Mutating an antibody Fv against CopZ

The target is the copper resistance protein CopZ from Pseudomonadota: MPTFDVRGMTCGHCVKAVTASIHELDPAARVDVDLAGGVVKVESDRPAEAIANAIVEAGYEARPVS

The starting antibody Fv, numbered sequentially along each chain, is: VH: EVQLVESGGGLVQPGGSLRLSCAASGFTLNNVKMNWVRQAPGKGLEWVSYINTSIGITYYADSVKGRFTISRDNAKNSLYLQMNSLRAEDTAVYYCARLMPPGADNRQYGHWGQGTLVTVSS VL: DIQLTQSPSSLSASVGDRVTITCQASQDDDFILNWYQQKPGKAPKLLIYDDSTLKTGVPSRFSGSGSGTDFTFTISSLQPEDIATYYCQQDNGTPPLTFGGGTKVEIK

Structure prediction before any mutation:
């Protein structure tokens, strides 16, 4: 449901890196990464800001889409 | 320029305690993933501990679980490793590091400090 | 945990030689592989990340290749300043991180 515009995902390992970082915050989250589109969708109870920070901590730029 | 500077190493007897510090500059420690890595004399690199500073999640190598504690102080922009119940096999140079995340191309990553030597000996 | 086995543990080569180091993982877990150079008395320096990407400022004689469980690090033309120990390192997005045992490179 919450969607994030993500920049800097430049390699094939990025899906696992983003997913792992979000799962560190919320292990139950469902994460869908569209690498080509630069979009990450996350089903989670955590605030969008915390999820965006998890993506930033994985090494990327992230903004919630509103 | 990113810099990491370790301090606090020294000579300590088995069973003793020591607190290592890592002062960071060129970035803030409030939303980062940081590691301690050690290297025994003449040996290879061994990962020791990890912290995600934004959410406080920590991990430890099995060899140090229950004896070592990683922490940080955001106001001092510093990372710490509290080492208790030290053993001879903990003798090593200890590095703090901000490792390169998968897929990132960012000058903030891939940096290591110079290391600080911990010697555990009678 | 993923274990990394580097081969050889040491080697000696002449200036200008092609040097090849291998790193074999105990299992394929869609991890990335990095390569570090460590000179005596210094901290490790990242040369190659994401299996094959050269870090900015690293000379083009260094390269990495491979995937899955089998990875190779190459120095196309060994220089005197390349005397060091080289380590592979894996990262699958979560700890534990693991390092290979290292390969010591000397000039004969």
């Amino acid at each position: 449901m919450p969607t994030f515009d993500v920049r800097g995902m430049t390699c094939g390992h990025c899906v696992k890196a983003v997913t792992a970082s979000i799962h560190e915050l919320d292990p139950a989250a469902r994460v869908d990464v569209d690498l080509a589109g630069g979009v990450v969708k996350v089903e989670s109870d955590r605030p969008a800001e915390a999820i965006a920070n998890a993506i930033v901590e994985a090494g990327y730029e992230a903004r919630p889409v509103s | 320029e990113v810099q990491l500077v370790e301090s606090g190493g020294g000579l300590v007897q088995p069973g003793g305690s020591l607190r290592l510090s890592c002062a960071a500059s060129g970035f803030t420690l409030n939303n980062v993933k940081m590691n301690w890595v050690r290297q025994a004399p003449g040996k290879g690199l061994e990962w020791v501990s990890y912290i995600n500073t934004s959410i406080g999640i920590t991990y430890y190598a099995d060899s140090v679980k229950g004896r070592f504690t990683i922490s940080r102080d955001n106001a001092k922009n510093s990372l710490y490793l509290q080492m208790n119940s030290l053993r001879a096999e903990d003798t090593a140079v200890y590095y703090c590091a901000r490792l390169m995340p998968p897929g990132a191309d960012n000058r903030q990553y891939g940096h290591w400090g110079q290391g600080t030597l911990v010697t555990v000996s009678s | 945990d993923i274990q990394l086995t580097q081969s050889p543990s040491s080697l000696s080569a002449s200036v200008g030689d092609r040097v090849t180091i291998t790193c074999q993982a105990s299992q394929d877990d869609d991890f990335i592989l990095n390569w570090y150079q460590q000179k005596p008395g210094k901290a490790p320096k990242l040369l190659i990340y994401d299996d094959s990407t050269l870090k900015t400022g690293v000379p083009s004689r260094f390269s990495g290749s491979g995937s899955g469980t089998d990875f190779t690090f190459t120095i196309s033309s060994l220089q005197p300043e390349d005397i060091a120990t080289y380590y592979c390192q894996q990262d699958n997005g979560t700890p534990p991180l693991t390092f290979g045992g290292g390969t010591k490179v000397e000039i004969k």

All structures and binding effects described here, however plausible, are computed predictions rather than measurements.

The first trial puts arginine in place of H:Tyr109 (H: and L: mark the binder's heavy and light chains, and target residues have no prefix). This CDR-H3 tyrosine rests against Gly59 in a target loop. The mutation makes predicted binding essentially no different. Arginine finds no lasting partner, and neighboring residues lose contacts with Thr10, Gly59 and Tyr60, while L:Asn92 gains a hydrogen bond to Lys16 that may compensate. The starting design remains the template, the best design so far, on which the next mutation is made.

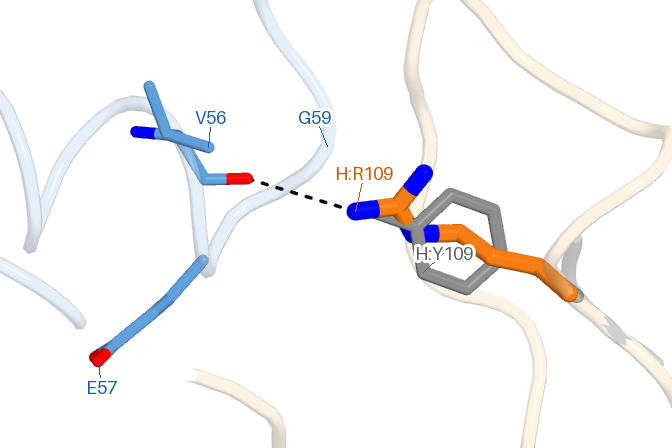
Arginine (orange) in place of H:Tyr109 (gray), with target residues Val56, Glu57 and Gly59 in blue. These views use one predicted model apiece and draw its polar contacts as dashes; the text goes by what most predictions agree on, which may be fewer bonds.

The second trial puts asparagine in place of H:Tyr50, a CDR-H2 residue that lies against Glu24 on a target helix and hydrogen-bonds to it. The computed outcome is a less stable complex. No reliable binding geometry emerges, so the reason is an inference: asparagine can donate a hydrogen bond but is probably too short to reach the carboxylate. Tyrosine stays.

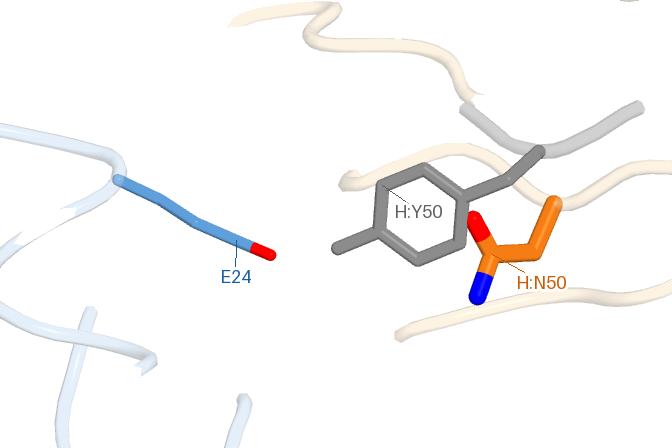
Asparagine in place of H:Tyr50, with target Glu24.

Next comes arginine in place of H:Pro101, which sits against Ala58 from CDR-H3. Once this mutation is made, the modelled interaction is about as strong as in the template. Arginine only grazes the stretch from Glu57 to Tyr60. The following loop residues lose contacts with Thr10, Gly59 and Tyr60, while L:Asp51 settles against His13. The added charge apparently finds no useful partner, and proline is kept.

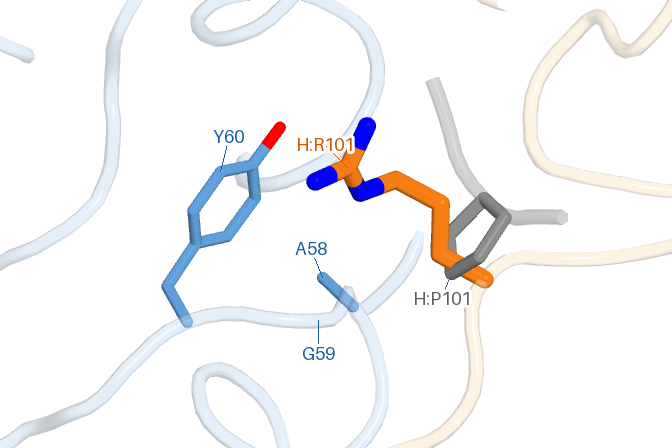
Arginine in place of H:Pro101, with target Ala58, Gly59 and Tyr60.

The fourth trial puts glutamate in place of H:Tyr50, exchanging the side chain that contacts Glu24 for an acid. Swapped into the template, it severely impairs predicted binding. The variant cannot be placed on the target with confidence. Glutamate lacks the ring and its hydrogen-bond donor, and it probably repels the like charge of Glu24. The mutation is dropped.

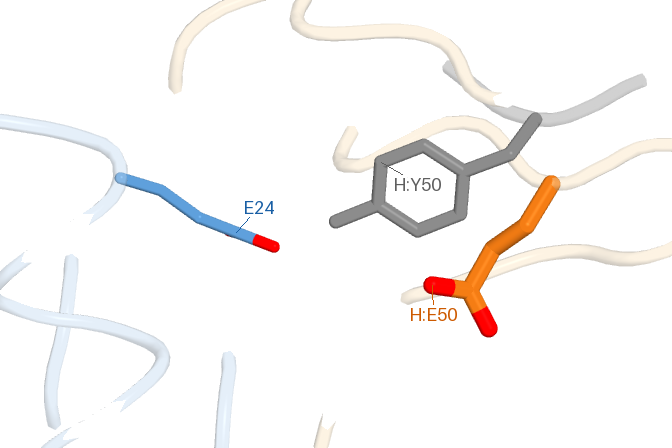
Glutamate in place of H:Tyr50, with target Glu24.

The fifth trial tests serine in place of H:Asn52, a CDR-H2 residue that hydrogen-bonds to both Glu24 and Glu57. Modelled in complex with the target, this variant seems a far weaker binder. Its position on CopZ is uncertain, but a plausible explanation is that serine is too short to span the two acids. The template is unchanged.

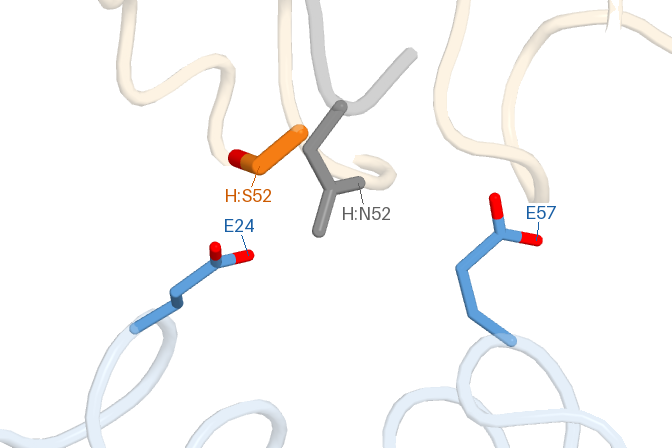
Serine in place of H:Asn52, with target Glu24 and Glu57.

In CDR-H1, the sixth trial puts glutamate in place of H:Asn31, which only brushes Glu57. Introducing it keeps the predicted affinity about where it was. Glutamate makes just glancing contact with Asn53 and Glu57, which may be why its charge matters little. Elsewhere, the light chain gains contacts with His13 and Lys16, and H:Gly103 loses its backbone hydrogen bond to Thr10. The mutation is not carried forward.

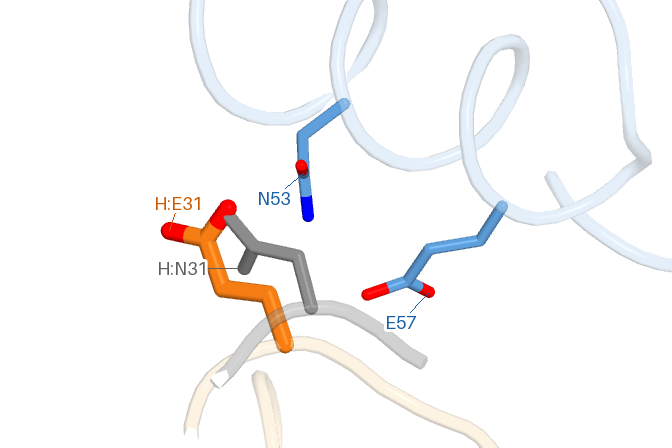
Glutamate in place of H:Asn31, with target Asn53 and Glu57.

The seventh trial puts glycine in place of H:Ala104, a CDR-H3 residue resting on Gly59. This makes no appreciable difference to computed binding. Glycine scarcely reaches Gly59, and hydrogen bonds are lost from H:Asn52 and H:Ser54 to Glu57 and from H:Pro102 to Tyr60. In exchange, H:Arg98 forms a salt bridge with Glu57, and L:Asp30 a backbone hydrogen bond to His13. The gains and losses may cancel. Alanine stays.

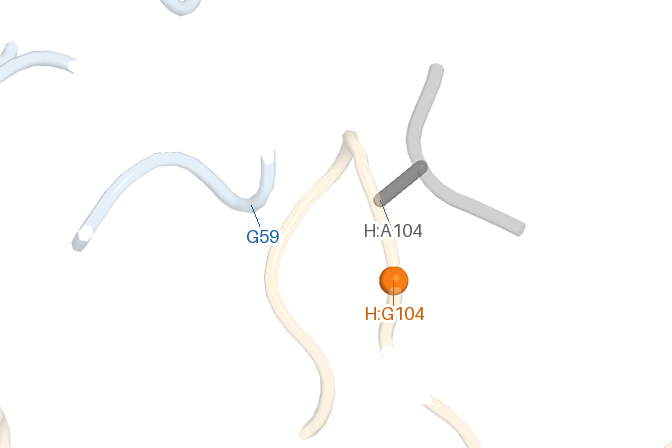
Glycine in place of H:Ala104, with target Gly59.

The eighth trial tests leucine in place of H:Tyr59, which skims Glu24 from CDR-H2. The predicted outcome is a complex of much the same stability. Leucine has no persistent contact with the target, suggesting that the light touch of the ring contributes little in this template. Tyrosine is retained.

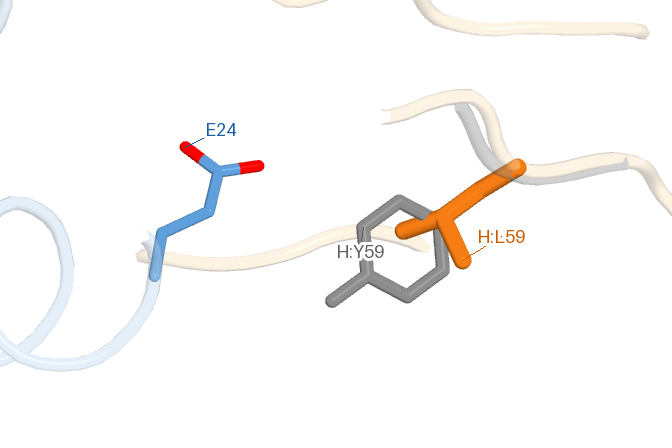
Leucine in place of H:Tyr59, with target Glu24.

Also in CDR-H2, the ninth trial puts glycine in place of H:Ser54, which hydrogen-bonds to Glu57. Once the mutation is made, the predicted strength of the interaction is roughly preserved. Glycine hardly meets Glu57, but H:Asn31 now leans on that residue. Either the new contact compensates or the serine's bond is worth little, as is common where water can take over. The template keeps serine.

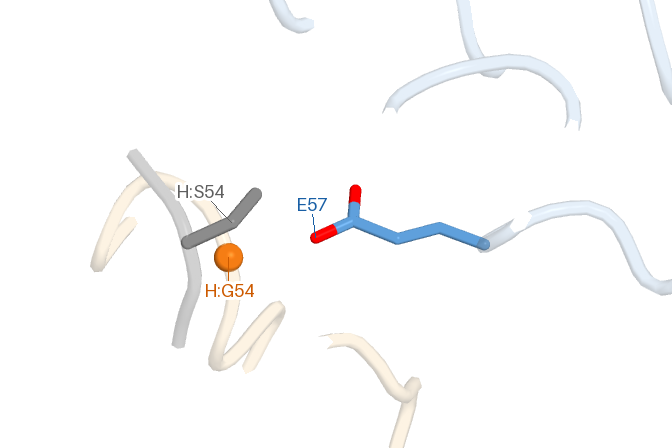
Glycine in place of H:Ser54, with target Glu57.

The tenth trial puts aspartate in place of H:Tyr50, the aromatic hydrogen-bond partner of Glu24. In the template, this change greatly impairs modelled binding. There is no dependable structure from which to read new contacts. Aspartate probably combines the short reach of asparagine with the charge repulsion of glutamate, and it is discarded.

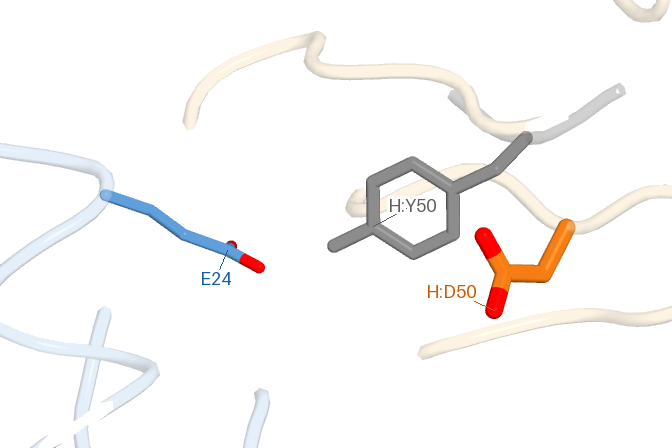
Aspartate in place of H:Tyr50, with target Glu24.

The eleventh trial tests lysine in place of H:Asn52, the neutral residue linking Glu24 and Glu57 through hydrogen bonds. Introducing lysine raises the predicted affinity. It forms a salt bridge with Glu24, hydrogen-bonds to both the side chain and backbone of Ser21, and lies along Glu57. A long side chain with a positive tip appears well suited to this acidic patch.

The surroundings adjust as well. H:Asn31 meets Val56, H:Ser54 meets Asn53, and H:Thr53 gains a backbone hydrogen bond to Glu57. H:Lys33 lets go of Ser21 and Glu57, while H:Tyr50 keeps its hydrogen bond to Glu24 but no longer presses against it. This variant becomes the template.

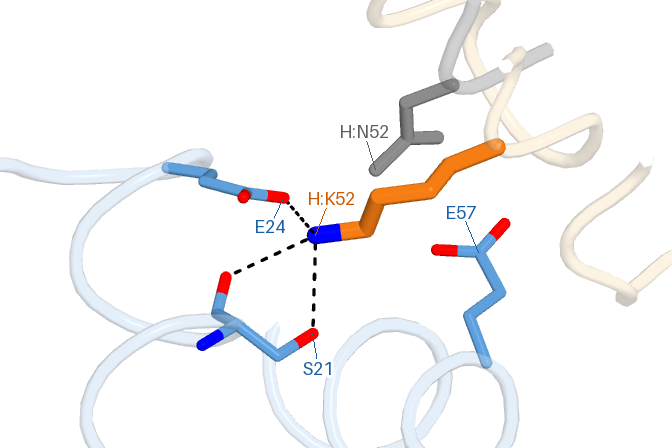
Lysine in place of H:Asn52, with target Ser21, Glu24 and Glu57.

The twelfth trial puts threonine in place of L:Asp29, a CDR-L1 residue that holds Lys16 through a salt bridge and a backbone hydrogen bond. The mutation makes predicted binding weaker. Threonine retains the backbone bond but has no charge to pair with the lysine, which is the likely cost. Aspartate stays.

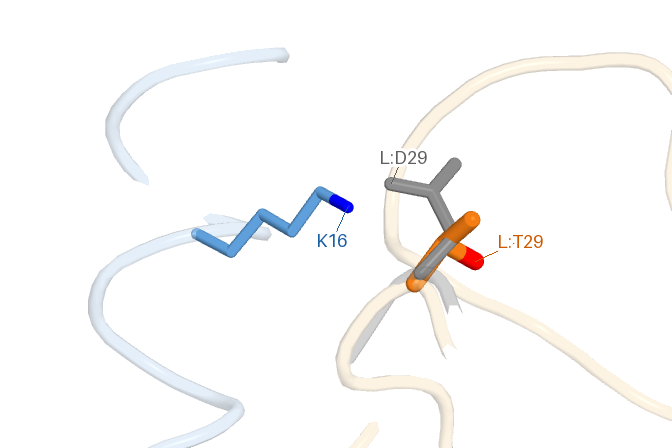
Threonine in place of L:Asp29, with target Lys16.

One position along, histidine is tried in place of L:Asp30, which in this template only brushes His13 and Lys16. The computed outcome is a destabilized complex. Histidine makes a backbone hydrogen bond to His13, so the contacts do not explain the result. Removing a negative charge near Lys16 may play a part. The mutation is set aside.

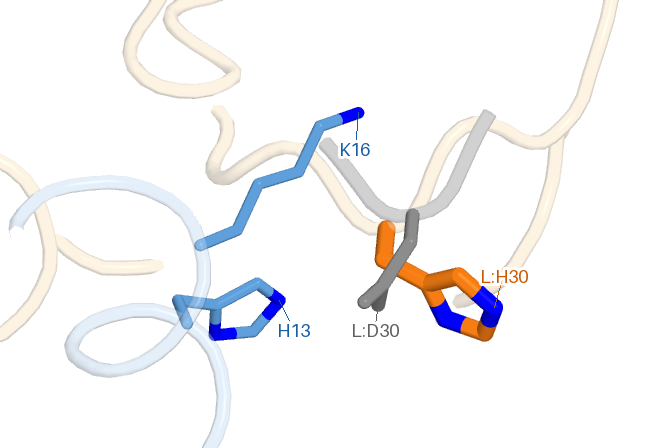
Histidine in place of L:Asp30, with target His13 and Lys16.

The fourteenth trial puts leucine in place of H:Thr53, a CDR-H2 residue with a backbone hydrogen bond to Glu57. Once it is made, the modelled interaction is undermined. That bond survives, and H:Ser54 and H:Ile55 even gain contacts, but H:Asn31 loses its hold on Asn53 and H:Lys52 loses its bond to the Ser21 backbone. The larger side chain may nudge these neighbors out of better positions. Threonine is kept.

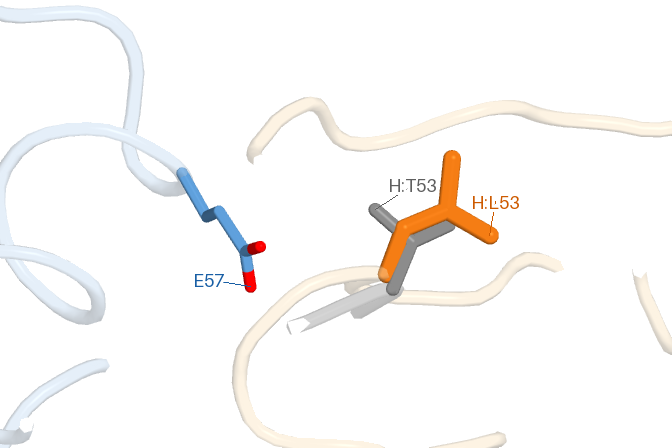
Leucine in place of H:Thr53, with target Glu57.

The fifteenth trial tests phenylalanine in place of H:Tyr50, whose contact in the current template is the hydrogen bond to Glu24. Swapped in, it sharply impairs predicted binding, and no trustworthy arrangement of the complex is found. The two side chains differ only by a hydroxyl group, which suggests that the ring alone is insufficient and serves to hold a donor within reach of Glu24. Tyrosine stays.

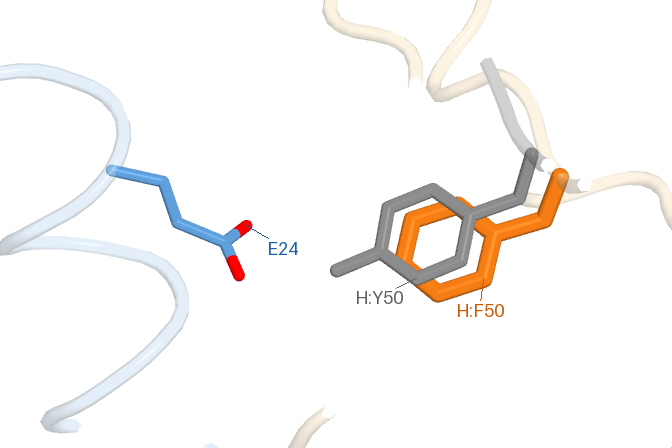
Phenylalanine in place of H:Tyr50, with target Glu24.

The sixteenth trial puts phenylalanine in place of H:Asn31, which now hydrogen-bonds to Asn53 and sits against both Asn53 and Val56. Modelled with the target, the variant seems a weaker binder. The ring touches the same residues without the hydrogen bond, and its bulk may fit this helix surface too poorly to offer anything in return. The template is unchanged.

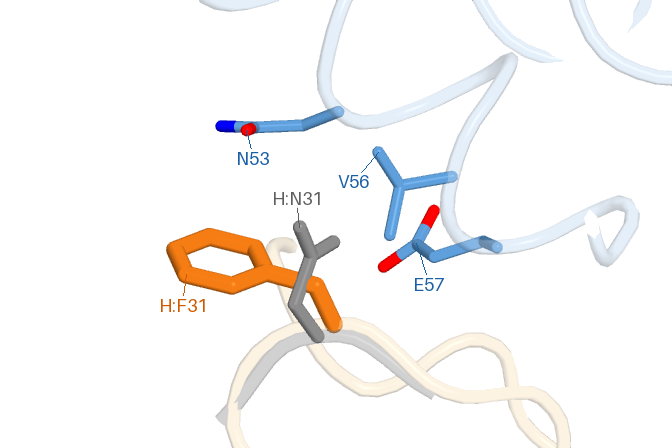
Phenylalanine in place of H:Asn31, with target Asn53, Val56 and Glu57.

The seventeenth trial puts proline in place of H:Asn31, starting from the same contacts with Asn53 and Val56. Introducing proline raises the computed affinity. It also gives up the hydrogen bond, so that bond is evidently dispensable, and its compact ring fits against Asn53, Val56 and Glu57 together. Because proline restricts the backbone, it may also steady CDR-H1 in a suitable shape. It joins H:Lys52 in the template.

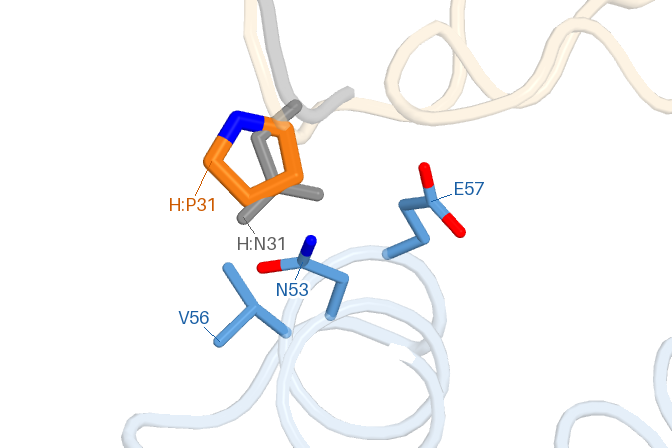
Proline in place of H:Asn31, with target Asn53, Val56 and Glu57.

The eighteenth trial puts phenylalanine in place of L:Gly93, a CDR-L3 residue in faint contact with Ala17 and Ala20. The mutation makes predicted binding stronger. The ring lies against Lys16 and Ala17, probably covering nonpolar surface on the alanine and the lysine's carbon chain that glycine leaves open. L:Asp30 gains a backbone hydrogen bond to Lys16, while L:Asp29 loses its salt bridge to it, a loss the new contacts seem to outweigh. The mutation is kept.

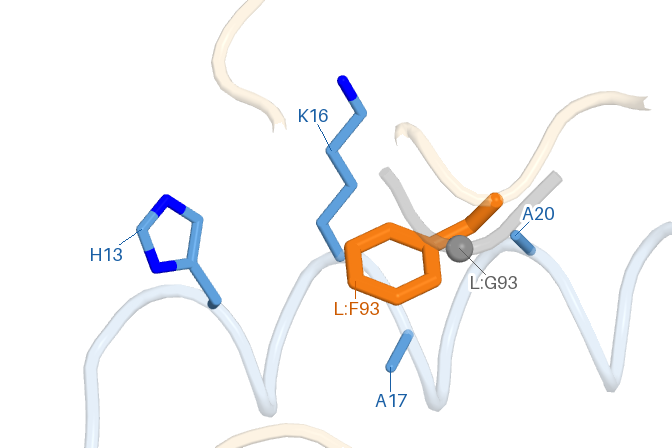
Phenylalanine in place of L:Gly93, with target His13, Lys16, Ala17 and Ala20.

The best design overall carries lysine in place of H:Asn52, proline in place of H:Asn31 and phenylalanine in place of L:Gly93. It is predicted to bind far better than the starting antibody, with a confidently modelled interface.

Its sequence is: VH: EVQLVESGGGLVQPGGSLRLSCAASGFTLNPVKMNWVRQAPGKGLEWVSYIKTSIGITYYADSVKGRFTISRDNAKNSLYLQMNSLRAEDTAVYYCARLMPPGADNRQYGHWGQGTLVTVSS VL: DIQLTQSPSSLSASVGDRVTITCQASQDDDFILNWYQQKPGKAPKLLIYDDSTLKTGVPSRFSGSGSGTDFTFTISSLQPEDIATYYCQQDNFTPPLTFGGGTKVEIK

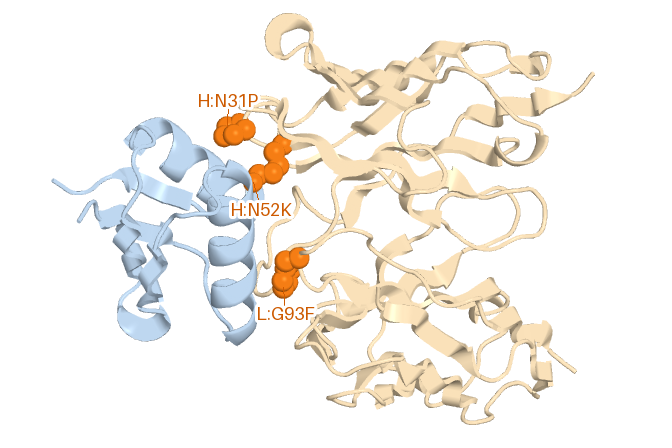
The whole final complex, with CopZ in pale blue, the binder in pale orange and the side chains that differ from the start as orange spheres.

Against CopZ, the predictions favor hydrogen-bond donors with enough reach to engage the acidic patch around Glu24 and Glu57. That means tyrosine at H:50, with its hydroxyl intact, and lysine at H:52, where it pairs with Glu24 and also bonds to Ser21. On the nearby helical surfaces they favor nonpolar side chains sized to the site: a compact proline at H:31 against Asn53, Val56 and Glu57, and an aromatic ring at L:93 over Lys16 and Ala17.

The predictions also favor keeping threonine at H:53 and the aspartates at L:29 and L:30 near His13 and Lys16, although both aspartates are tested only before the ring is added at L:93. CDR-H3 contacts the target loops at Thr10, Gly59 and Tyr60, yet the mutations tried at H:101, H:104 and H:109 change predicted binding little, as do those at H:54 and H:59.

The changes to avoid most, given their large predicted losses, are an acid or phenylalanine at H:50 and a side chain as short as serine at H:52. Smaller but clear predicted losses come with asparagine at H:50, phenylalanine at H:31, leucine at H:53, threonine at L:29 and histidine at L:30.